Nanobody mutations against a DUF2004 domain-containing protein

The binder covered a mostly helical patch of a DUF2004 domain-containing protein from Rhodobacterales, with exposed hydrophobic side chains flanked by acidic ones. All structures and binding changes described here came from computation, and none was checked by experiment.

Target: MTDHNGKEAIARNEIKRVFGTPEGEDNVSLFVTHHLDELSSEEWREVCGAGTPSAQQILSSLALVSKWSSQDSEIIDIFDFSLPKNTTQYVISVAFDGDDISKITMES

Starting nanobody: QVQLVESGGALVQPGGSLRLSCAASGFTFRRKLVRWYRQAPGKEREWVAGMIIAFGITSYEDSVKGRFTISRDDARNTVYLQMNSLKPEDTAVYYCNVFIGRHYWGQGTQVTVSS

This is the structural model for those sequences.
Amino acid sequence: MTDHNGKEAIARNEIKRVFGTPEGEDNVSLFVTHHLDELSSEEWREVCGAGTPSAQQILSSLALVSKWSSQDSEIIDIFDFSLPKNTTQYVISVAFDGDDISKITMES
Amino acid sequence: QVQLVESGGALVQPGGSLRLSCAASGFTFRRKLVRWYRQAPGKEREWVAGMIIAFGITSYEDSVKGRFTISRDDARNTVYLQMNSLKPEDTAVYYCNVFIGRHYWGQGTQVTVSS
Repeated sequence: MTDHNGKEAIARNEIKRVFGTPEGEDNVSLFVTHHLDELSSEEWREVCGAGTPSAQQILSSLALVSKWSSQDSEIIDIFDFSLPKNTTQYVISVAFDGDDISKITMES
Repeated sequence: QVQLVESGGALVQPGGSLRLSCAASGFTFRRKLVRWYRQAPGKEREWVAGMIIAFGITSYEDSVKGRFTISRDDARNTVYLQMNSLKPEDTAVYYCNVFIGRHYWGQGTQVTVSS
């Protein structure tokens, strides 16, 4: 049985896997490239320690900013990730169906 | 003002090749995710290929993989779609796209693959 800490790790792994692939085109890849445009070197240095970050540095900087139940139940099945320090209103939202990821979206 | 202009669409026989261009003005492609979409008559617009310019990472829809290639010319602020081994099912209007707070589209360029 996967608890929410295990689901967070699964979600982070899937986010990394879909980046730069067809599956991530409208979500993770879009999130990353949008913010490459929006943040200055100083902001990137604050967020992930590098003024010109690599893809890995950006993905590793993502913070879990909320988690909740899509069914208004005790079962947490939605995990929202974003850049730390309230840098953006956009999130990468990872939805579970049981122990498996069913959907990744970019939300605002 | 952000603008995208597609060109290079033509009538071509099956097995032929075309190179589409997407020229940008009002911004540079440098840090963008640039995408190619296509829309056949009576169908919804579908994603074909994308390039994360900052990292040189490309991705392709399965039916075009190995036949289509994205490239770029930074000096001309232009992205290309090289289309080889064209098939009748590739017939569509092709659009390039970027997201800069919202989606921007060009007017499209018609590709027709017919004998």

Residues were numbered sequentially along each chain, without an antibody numbering scheme. Each candidate was made from, and compared with, the best design so far.

Candidate 1. K32→E in CDR1 was combined with F99→K in CDR3. The lysine had formed a salt bridge with target D37, and the phenylalanine had rested against target L30 and H34. The pair was predicted to be deleterious, and no reliable binding pose emerged. Charge repulsion at D37 or the loss of hydrophobic cover could each have been responsible.

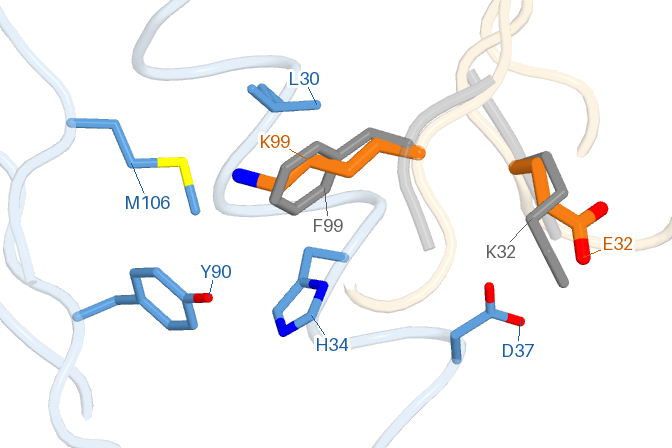
K32→E and F99→K, overlaid on the earlier pose near target L30, H34 and D37, with old side chains gray, new ones orange and target residues blue. Dashes in these pictures mark polar contacts in a single prediction; some don't hold up in repeat predictions, and the text doesn't count them.

Candidate 2. I57→D replaced a CDR2 side chain that lay against target G20. The modelled interface deteriorated sharply, leaving the pose uncertain. A carboxylate probably paid a high price for shedding water beside a glycine that offered no countercharge.

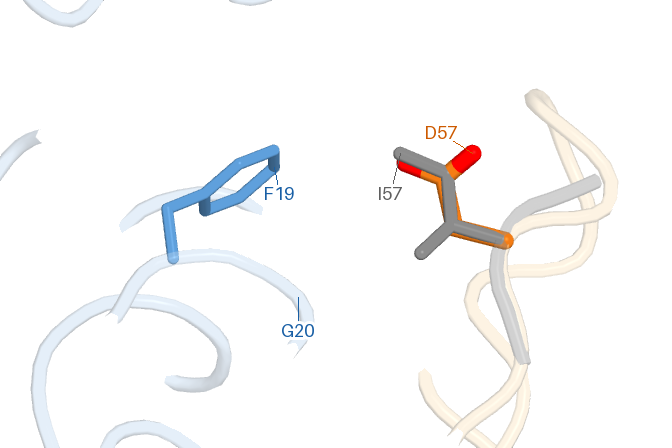
I57→D, overlaid on the earlier pose beside target F19 and G20.

Candidate 3. L33→Y altered a CDR1 residue in contact with target S29, L30 and T33. This was predicted to be advantageous and was carried forward. The tyrosine kept those neighbours and reached target E25, which also gained a hydrogen bond from binder Y37, although binder R31 stopped packing against target L36. The broad ring likely covered the helix more fully.

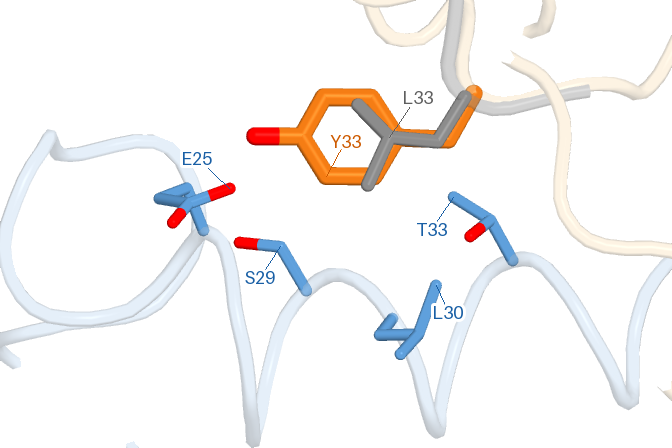
L33→Y with target E25, S29, L30 and T33.

Candidate 4. Y33→L was paired with S59→R in CDR2. The tyrosine had spanned target E25, S29, L30 and T33, while the serine had touched target T21. The combination was predicted to be severely damaging, with no dependable pose. Restoring leucine gave up the previous gain, and the long arginine may also have crowded a close approach to the target.

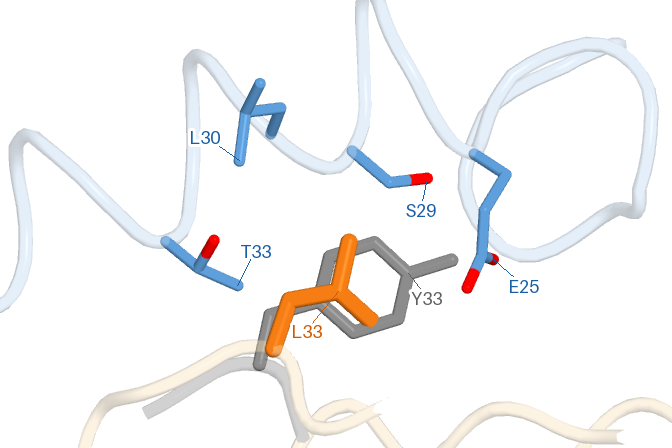
Y33→L with target E25, S29, L30 and T33.

Candidate 5. I52→Y changed a CDR2 residue nestled against target F19 and T33. The prediction was strongly deleterious, and the binder could not be placed with confidence. The space occupied by isoleucine was probably too tight for a tyrosine ring.

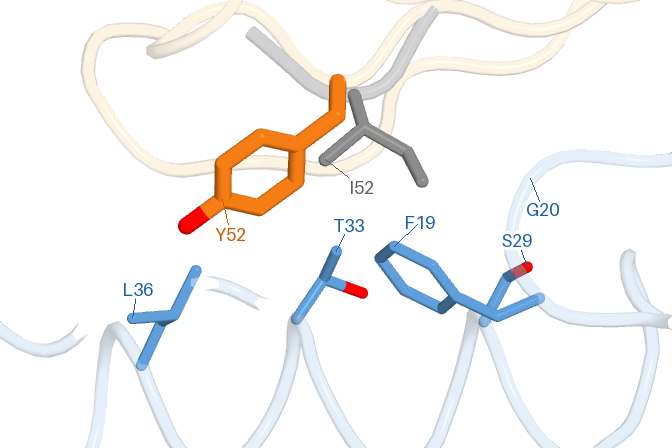
I52→Y, overlaid on the earlier pose near target F19, S29 and T33.

Candidate 6. F55→W enlarged the CDR2 ring that met target F19, L36, S54 and A55. The modelled interface improved greatly, and this became the best design so far. Tryptophan retained those partners and added target V32 and I58, apparently filling a hydrophobic recess more completely. Nearby, binder R31 regained its packing against target L36, while binder K32 lost its packing against target D37.

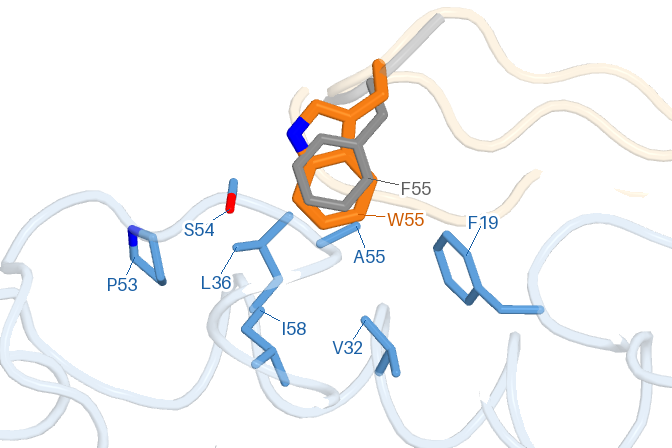
F55→W among target F19, V32, L36, S54, A55 and I58.

Candidate 7. Y33→S removed the ring lying across target E25, S29, L30 and T33. The change was predicted to be damaging. Serine reached only T33, and extra packing by binder K32 and R35 against target D37 and E25, respectively, did not compensate. A hydroxyl alone seemed a poor substitute for the ring's surface.

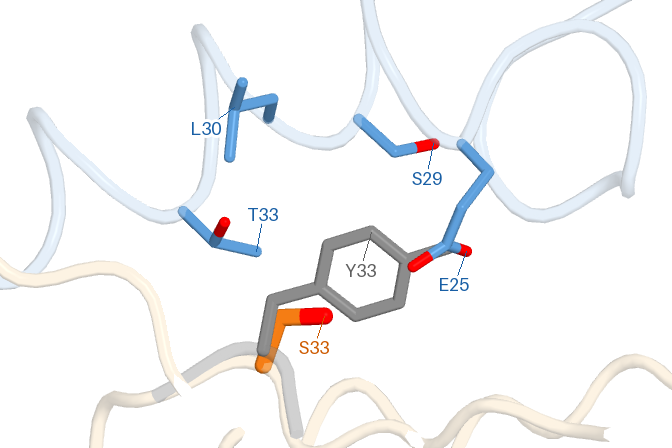
Y33→S with target E25, S29, L30 and T33.

Candidate 8. G101→I added a side chain in CDR3, where glycine had only grazed target H34 and Y90. A large deterioration was computed, and no convincing pose remained. The branched, hydrophobic residue may have restricted the loop's shape, though the contacts did not establish a cause.

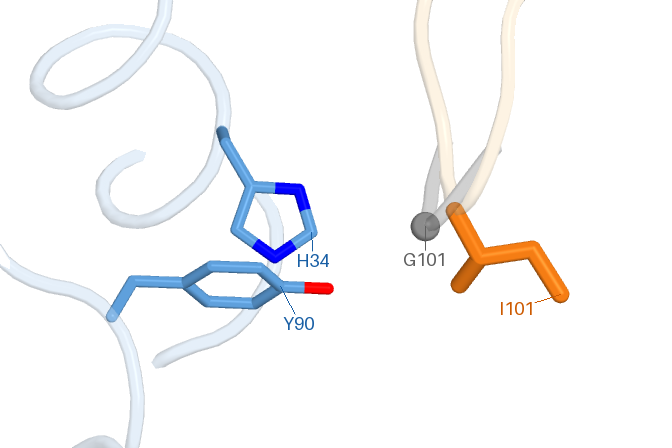
G101→I near target H34 and Y90.

Candidate 9. I52→Y was tried again, now with W55 present in the binder and the isoleucine still against target F19 and T33. It was once more predicted to be highly deleterious, without a trustworthy pose. The repeat supported a size limit at this position.

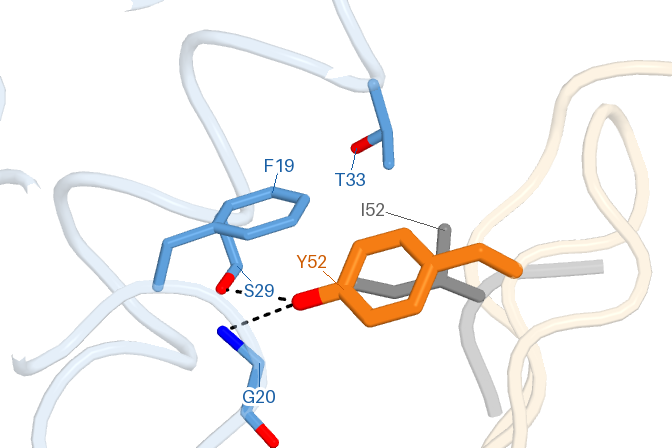
I52→Y near target F19, G20, S29 and T33.

Candidate 10. F99→V shortened the CDR3 residue covering target L30 and H34. The modelled interface deteriorated markedly and its geometry became uncertain. Valine preserved hydrophobicity, so the ring's reach and flat shape were probably what mattered.

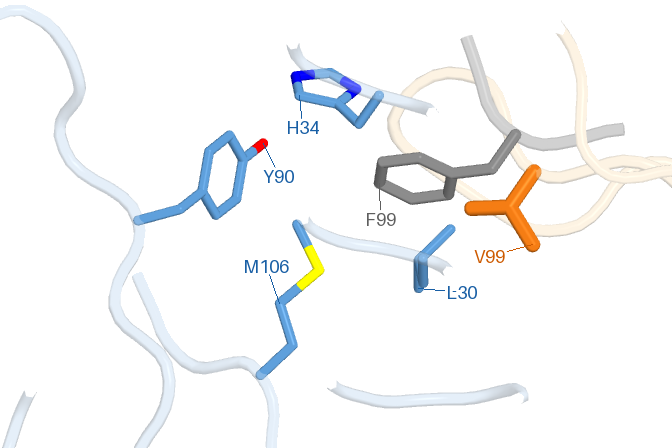
F99→V near target L30, H34, Y90 and M106.

Candidate 11. R35→K in CDR1 accompanied S59→R. Binder R35 had held target E25 through a salt bridge and a hydrogen bond to its backbone, and the serine had lain against target T21 and P22. Together they were predicted to be very damaging, and no clear pose was found. Lysine may have failed to reproduce arginine's bonding geometry, or position 59 may have been crowded, as suspected in candidate 4. These effects could not be separated.

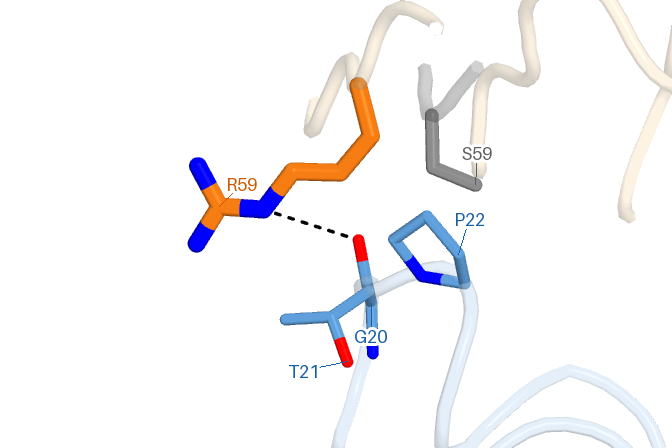
S59→R beside target G20, T21 and P22.

Candidate 12. R31→Q neutralised a CDR1 residue that leaned on target L36 and D37. The result was predicted to be deleterious. Glutamine kept L36 but lost D37, suggesting that arginine's length and positive charge suited this acidic edge.

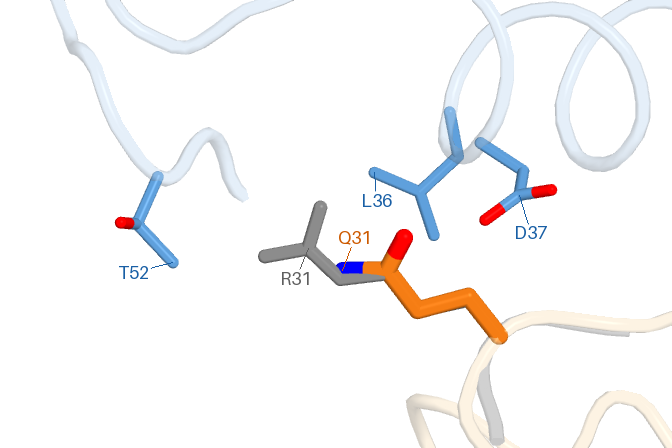
R31→Q near target L36, D37 and T52.

Candidate 13. G101→D placed an acid where glycine had brushed target H34 and Y90. The modelled interface deteriorated substantially. Aspartate made only faint contact with Y90, although binder I100 gained a backbone hydrogen bond to target H34 and binder K32 packed against target D37. These contacts did not explain the loss, but added negative charge near an acidic surface was a plausible cause.

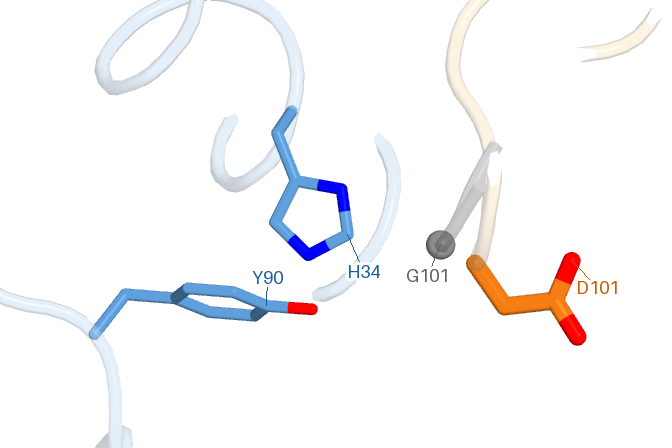
G101→D near target H34 and Y90.

Candidate 14. H103→F changed a CDR3 residue that had scarcely reached target L30. It was predicted to be beneficial and was retained. Phenylalanine packed against L30, and its less polar ring probably extended the hydrophobic cover provided by binder Y33 and F99.

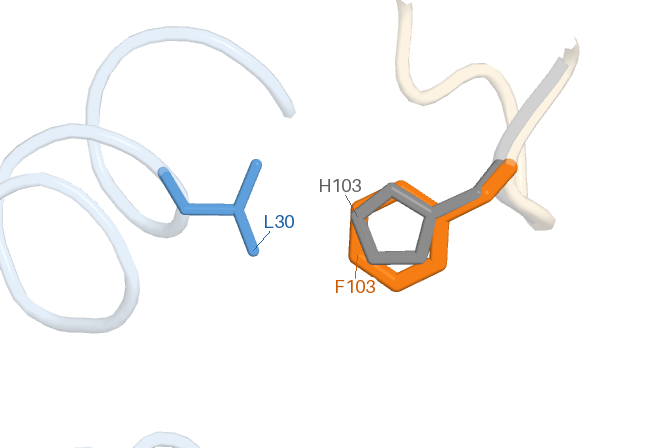
H103→F beside target L30.

Candidate 15. R30→N in CDR1 was combined with A54→L in CDR2. The old residues had made only glancing contact with target D37 and L36, respectively. The modelled interface improved, and both mutations were carried forward. Leucine packed against target L36, whereas asparagine had no persistent target partner. The added hydrophobic contact was a plausible explanation, but neither mutation was tested alone.

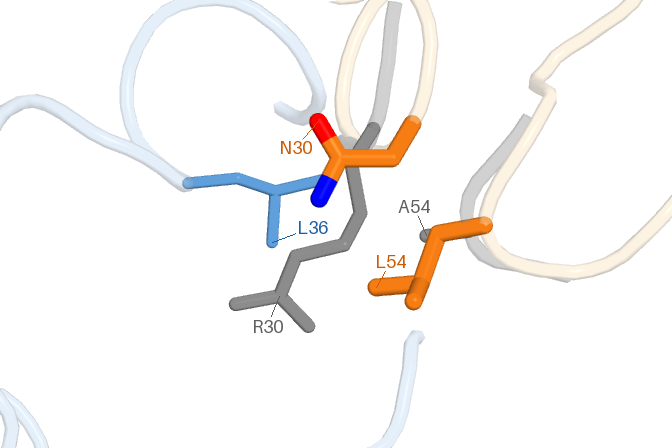
A54→L and R30→N, with target L36.

Candidate 16. G101→K introduced a positive charge at the glycine bordering target H34 and Y90. It was predicted to be neutral, so glycine stayed. Lysine reached target E38 and formed a salt bridge, whose benefit may have been offset by lost hydration and flexibility. The position could evidently hold a side chain, and a flexible, basic one seemed to suit it better than isoleucine or aspartate.

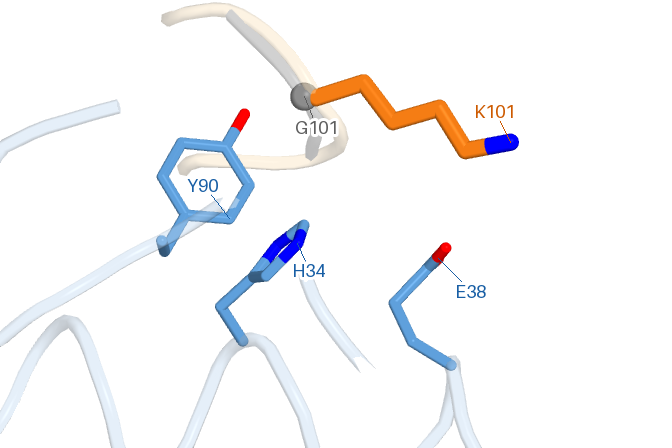
G101→K near target H34, E38 and Y90.

Candidate 17. Y33→F removed the hydroxyl from the ring against target E25, S29, L30 and T33. This was predicted to be tolerated, with essentially no change, and tyrosine was kept. Phenylalanine preserved the same contacts, pointing to the ring as the useful feature.

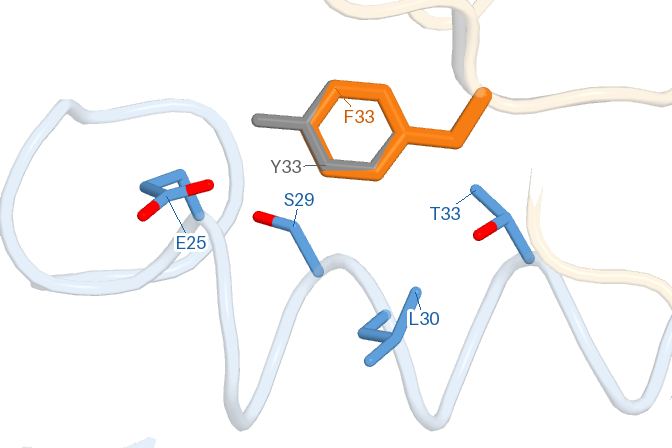
Y33→F with target E25, S29, L30 and T33.

Candidate 18. T58→I altered a CDR2 residue at the fringe of target G20. The modelled interface was about the same, and the mutation was not adopted. Isoleucine remained just as peripheral, so its added hydrophobicity probably found nothing to cover.

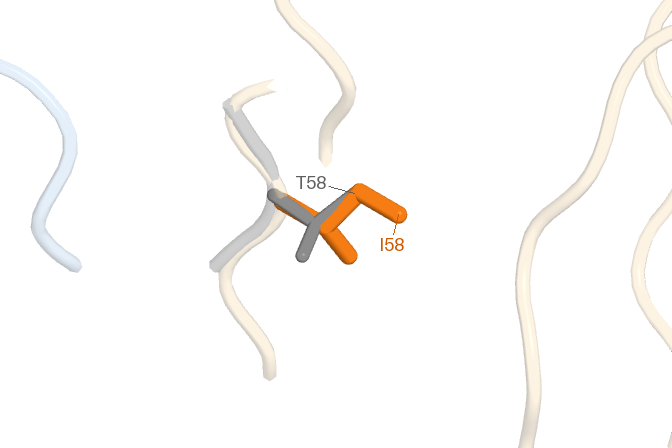
T58→I, with no target residue close enough to be drawn.

The best design overall was candidate 15, carrying R30→N, L33→Y, A54→L, F55→W and H103→F. Its interface was modelled with confidence and was predicted to be far better than that of the starting nanobody.

Final nanobody: QVQLVESGGALVQPGGSLRLSCAASGFTFNRKYVRWYRQAPGKEREWVAGMIILWGITSYEDSVKGRFTISRDDARNTVYLQMNSLKPEDTAVYYCNVFIGRFYWGQGTQVTVSS

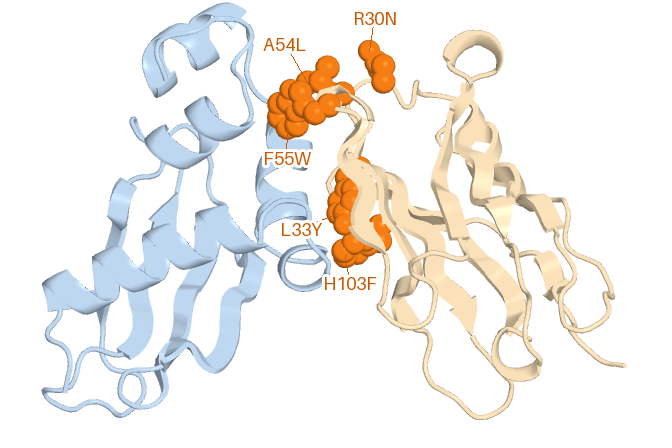
The final complex, with the target pale blue, the binder pale orange and side chains that differ from the start shown as orange spheres.

For this target, the predictions favored well-fitted hydrophobic cover with basic residues at its edges. The preferred binder had tryptophan at 55 in the recess around target F19, V32 and L36, an aromatic ring at 33 across the helix, and phenylalanines at 99 and 103 against target L30. Isoleucines at 52 and 57 covered target F19 and G20, and leucine at 54 met target L36, although its own contribution was unresolved. Binder R31 and K32 paired with target D37, while binder R35 and framework residues Y37 and W47 surrounded target E25.

The predictions argued against shrinking the rings at binder positions 33 and 99, putting tyrosine at 52, replacing arginine with glutamine at 31, or introducing aspartate at 57 or 101. Position 101 accepted glycine or lysine but not isoleucine. K32→E, F99→K, R35→K and S59→R appeared only in unfavorable pairs and so remained suspect rather than individually excluded.